# Mutating a minibinder against a TUDOR domain protein

The target was a hypervirulence associated TUDOR domain-containing protein from Bdellovibrionales, possibly just one domain of it: MAHFRKNSKVEWSWAGSTVHGVVVDVFKESVTKTIKGKKITRHGSDEKPAYLVESDKGNQALKLETELRKSSVKAESKNGPKMFR

The starting minibinder had 86 residues: MERLRRLIESMSEAQMDRLRERYADQGGDAAVEEDRESGLTQVELERGDSRLTFVVNANGRVVMLELVNESARESYESFIASVLAQ

The binder's first strand lay along the target strand running from K38 to H43, with its second helix alongside. It also reached the target's W14, A15, A61 and K63. Nothing was measured in the lab: every structure and effect here came from computational prediction. Each round mutated the parent, meaning the best design so far, and was compared with it.

## Round 1: G28N, D29N, V32W

These mutations were predicted to diminish binding, and the parent was kept. On the binder's first strand, D29 had formed a salt bridge with target R42 and hydrogen-bonded to the H43 backbone, whereas neutral N29 only grazed them. N28 kept its backbone bond to target H43, and W32 reached further, to target I35 and K36. Some new hydrogen bonds appeared, but binder A30 lost its backbone pairing with target T41.

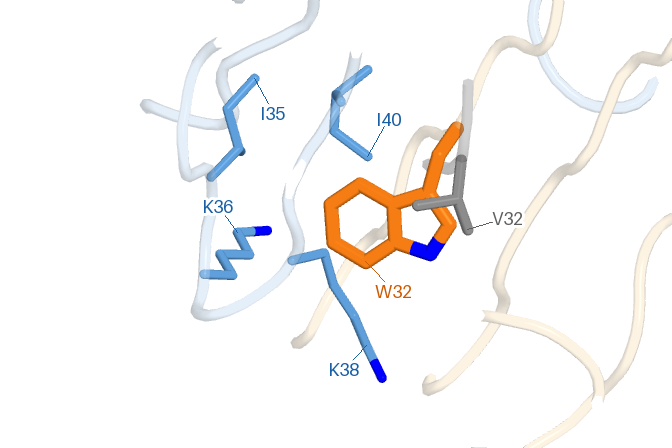
V32W beside target I35, K36, K38 and I40, with the old side chain gray, the new one orange and target residues blue. These views use one predicted model apiece and draw its polar contacts as dashes; only those that persist from model to model count as bonds in the text.

## Round 2: E21D, R51K

This pair was predicted to be beneficial and became the parent. Binder position 21, in the second helix, only brushed target K39 before and after. On the third strand, R51 had lacked a steady partner, but K51 formed a salt bridge with target E67. That bridge was a plausible cause, though neither mutation was tested alone.

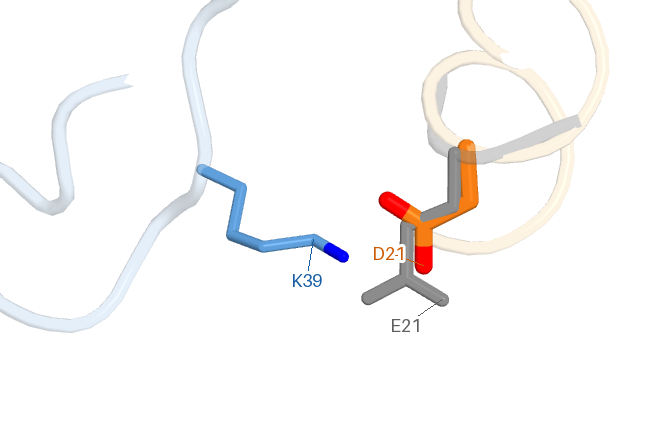
E21D beside target K39.

## Round 3: D29H, E44H, M64F

The prediction was strongly deleterious, with no reliable binding pose. Binder D29 and E44 had both paired with target R42, so the histidines removed negative charge around that arginine. Binder M64 had only skimmed target A15 and G16.

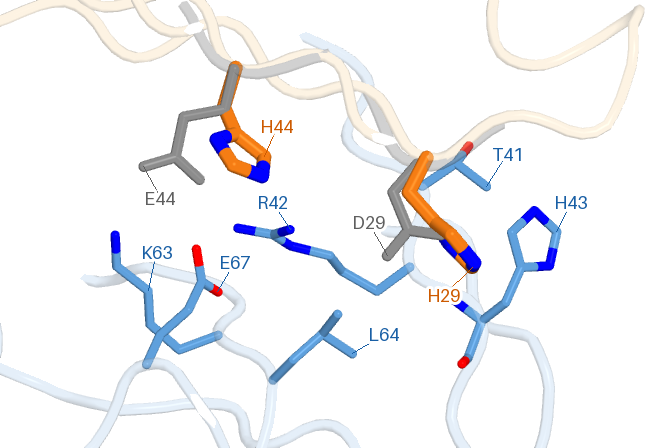
D29H and E44H overlaid on the parent's pose, near target R42, H43 and E67.

## Round 4: D29E, E33N, Q42V

Predicted binding fell sharply, and the binder could not be placed with confidence. Binder E33 had hydrogen-bonded to target W14, rested against W14 and A61, and formed a salt bridge with K63; asparagine is shorter and uncharged. Valine could not replace the side-chain bond from binder Q42 to the target's A15 backbone, and D29E lengthened another contact residue.

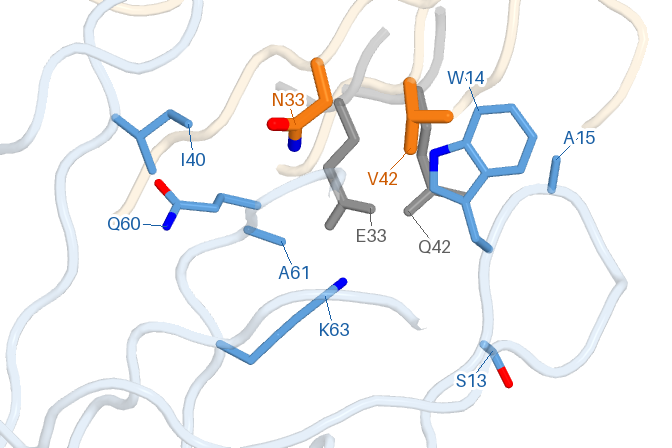
E33N and Q42V overlaid on the parent's pose, near target W14, A15 and K63.

## Round 5: E33L, E34K, K51P

This set was also predicted to be highly deleterious, leaving no trustworthy pose. It removed the charges that paired with target K63 and E67, and put a lysine where binder E34 had lain against target K38. Proline may also have disrupted the binder's third strand.

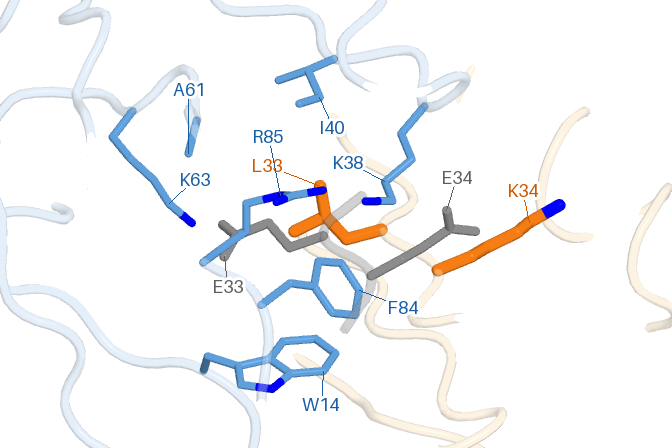
E33L and E34K near target W14, K38 and K63.

## Round 6: E44I

This single mutation was predicted to boost binding and was carried forward. On the binder's second strand, E44 had paired with target R42 but also sat close to the like-charged E67. Isoleucine made only glancing contact there, and binder E33 lost its hydrogen bond to target W14. Relief of repulsion may have outweighed these losses, and isoleucine generally suits strands.

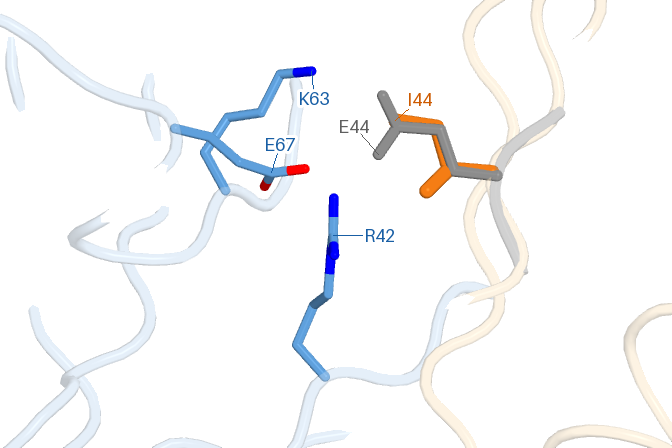
E44I beside target R42, K63 and E67.

## Round 7: S10Q

The change was predicted to be neutral and was not kept. Neither side chain at this spot in the binder's first helix made lasting contact with the target.

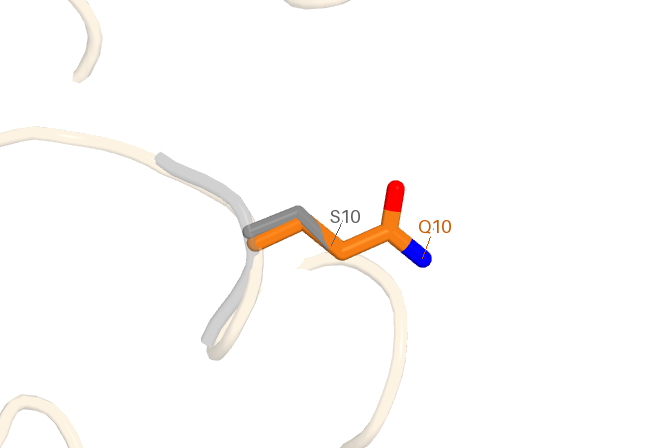
S10Q, with no target residue close enough to be drawn.

## Round 8: D29F, V55L

Binding was predicted to drop steeply, and no dependable pose emerged. Phenylalanine could supply neither the charge binder D29 had offered target R42 nor its hydrogen bond to H43. V55L also enlarged a binder residue that had sat against target A15, so the cause was not isolated.

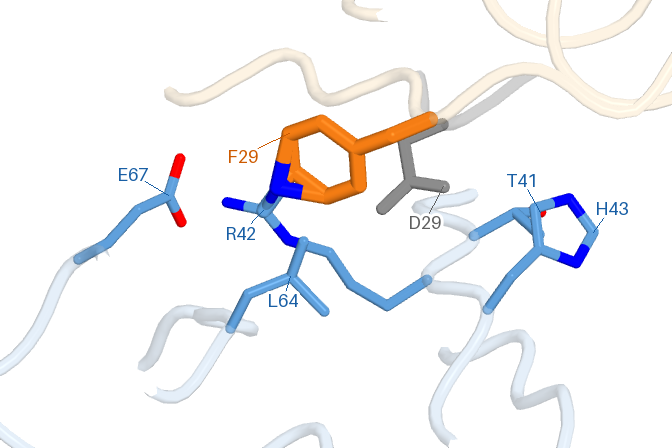
D29F near target T41, R42 and H43.

## Round 9: A30V, E33Q

These were predicted to be very deleterious, again without a credible pose. Binder Q33 kept glutamate's length but lacked its charge for target K63. Binder A30 had paired with target T41 through the backbone, where a branched side chain might have crowded the fit.

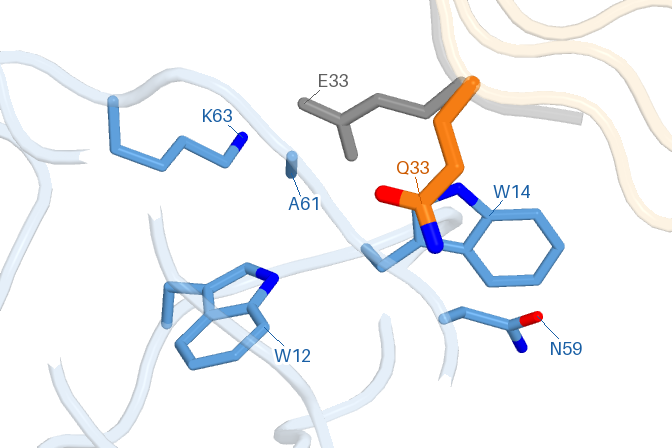
E33Q overlaid on the parent's pose, near target W14, A61 and K63.

## Round 10: R36D, S38T, T41S

Together these were predicted to boost binding, giving a new parent. In the binder's loop, R36 had no steady contact, while D36 lightly touched target K36, and binder E34 gained a backbone hydrogen bond to that lysine. Binder position 38 still grazed target W14, and position 41 still had no regular partner. An acid near a lysine may have helped, but the mutations were not separated.

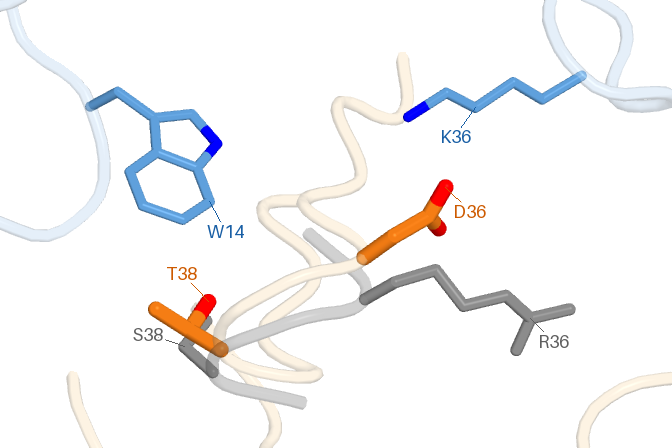
S38T and R36D near target W14 and K36.

## Round 11: L40I

Predicted binding was essentially unchanged, so the parent stayed. Both hydrophobic side chains on the binder's second strand leaned on target W14, although binder E33 stopped packing against that ring in the variant.

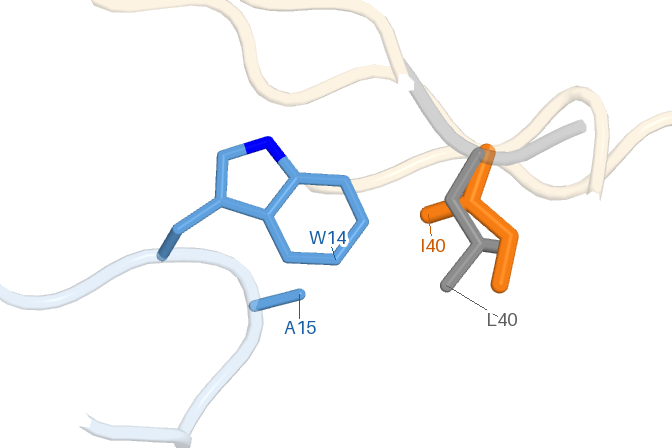
L40I beside target W14 and A15.

## Round 12: E13W, E33V

A strongly deleterious effect was predicted, and the pose became uncertain. The mutations removed salt bridges from binder E13 to target K38 and from binder E33 to target K63. Either loss could have mattered.

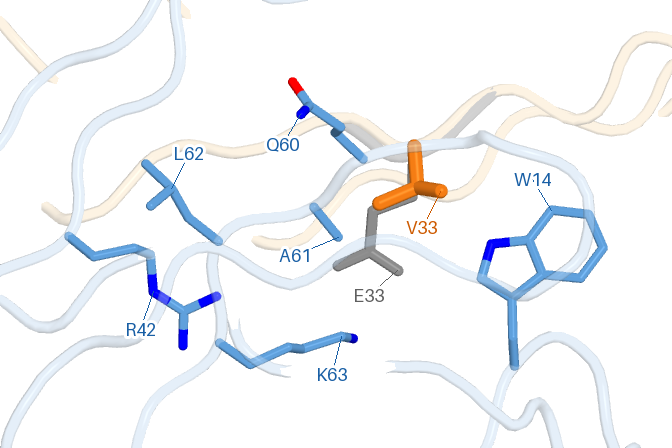
E33V near target W14, A61 and K63.

## Round 13: R20W, E46K, M64L

This combination was predicted to diminish binding greatly. Binder W20 lay against target K38, replacing a like-charge clash, but binder E13 lost its bridge to that lysine and A24 left target T41. Binder K46 packed against target L64, giving up the salt bridge E46 had made with R42. M64L also loosened contact with target A15.

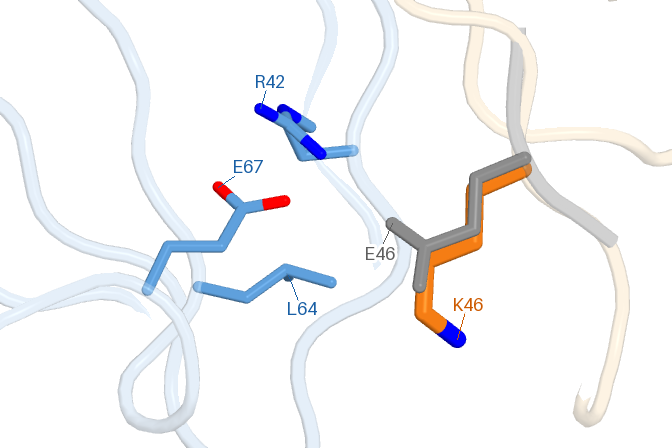
E46K near target R42, L64 and E67.

## Round 14: D29E, V32N, E34D

The predicted effect was severely deleterious. Binder E29 still bonded to target R42 and H43. Binder N32 added a hydrogen bond to target K38 and D34 formed a salt bridge with it, while binder D17 lost its own bridge and packing there. The new partners may simply have drawn K38 away, but the contacts did not explain so large a drop.

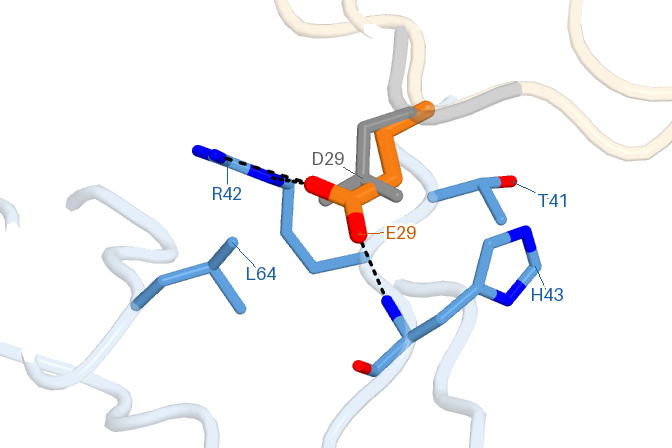
D29E near target T41, R42, H43 and L64.

## Round 15: R20E, D21N

These second-helix mutations were predicted to weaken binding substantially. Reversing the charge near target K38 looked sensible, yet binder E20 hardly reached it, and N21 still only brushed target K39. Binder E13 lost its bridge to K38 and A24 lost contact with target T41, as in round 13, suggesting the helix had shifted.

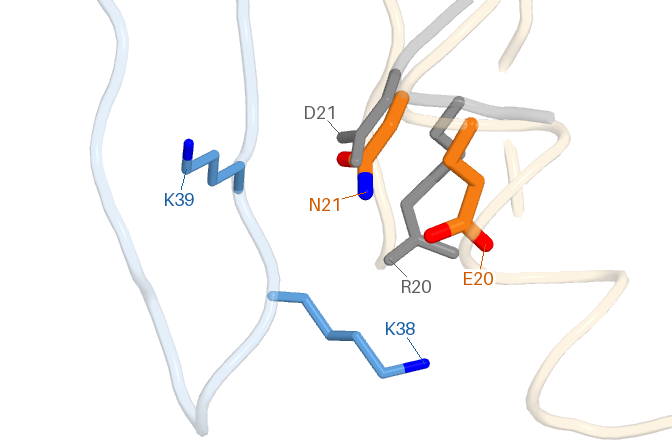
R20E and D21N beside target K38 and K39.

## Round 16: A24Q

On its own, this was predicted to be highly deleterious, with no convincing pose. Binder A24 had nestled against target T41, and there was probably too little room for glutamine.

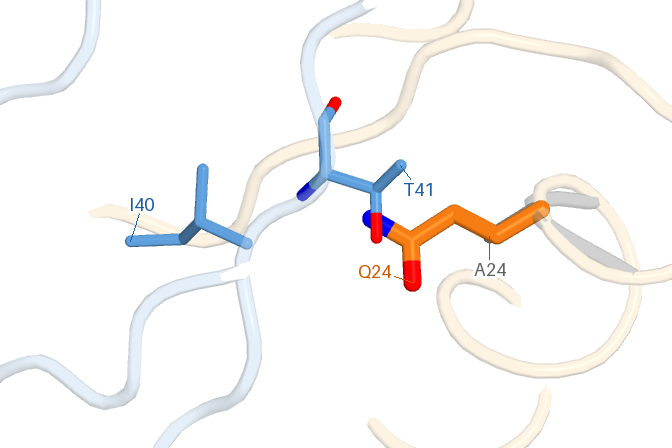
A24Q overlaid on the parent's pose, near target I40 and T41.

## Round 17: D29E

Even this conservative swap was predicted to diminish binding sharply. Binder E29 kept the salt bridge to target R42 and the bond to the H43 backbone. However, binder A24 and A30 lost their contacts with target T41, and G27 lost its backbone bond to H43. The extra methylene probably pushed the neighbouring backbone out of position.

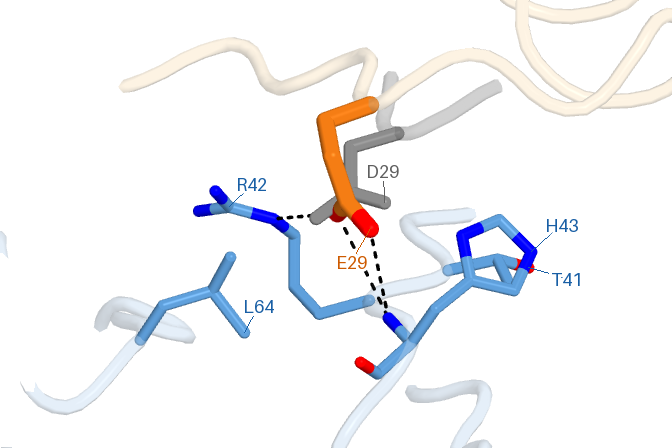
D29E beside target T41, R42, H43 and L64.

## What the predictions favored

The best design came from round 10 and carried E21D, R36D, S38T, T41S, E44I and R51K. It was predicted to bind far better than the start, with a confidently modelled interface: MERLRRLIESMSEAQMDRLRDRYADQGGDAAVEEDDETGLSQVILERGDSKLTFVVNANGRVVMLELVNESARESYESFIASVLAQ

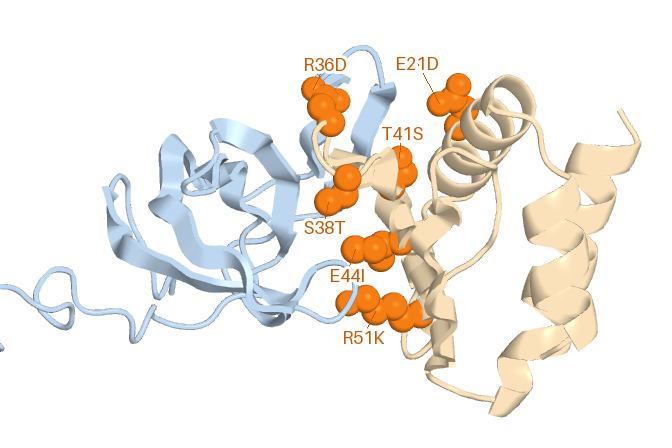
The final complex, with the target pale blue, the binder pale orange and side chains that differ from the start as orange spheres.

The predictions favored a close fit along the target's T41 to H43 stretch: a small residue at binder 24, backbone pairing at 30, and aspartate at 29. Every replacement of D29 fared worse, even glutamate alone. They also favored binder E33 between target W14 and K63, although it was only ever changed alongside other residues. Target W14 accepted leucine or isoleucine at binder 40, while binder Q42, V55 and M64 met target A15.

For charge, the preferred pattern was acids at binder 13 and 17 for target K38, an acid at 46 for R42, and lysine at 51 for E67. Only the preference for isoleucine over glutamate at binder 44 was an isolated gain. The changes to avoid were extra bulk at 24 or 29 and an acid at 44, next to target E67. Replacing binder R20 also looked risky despite its like-charged neighbour, since both variants that did so lost nearby helix contacts.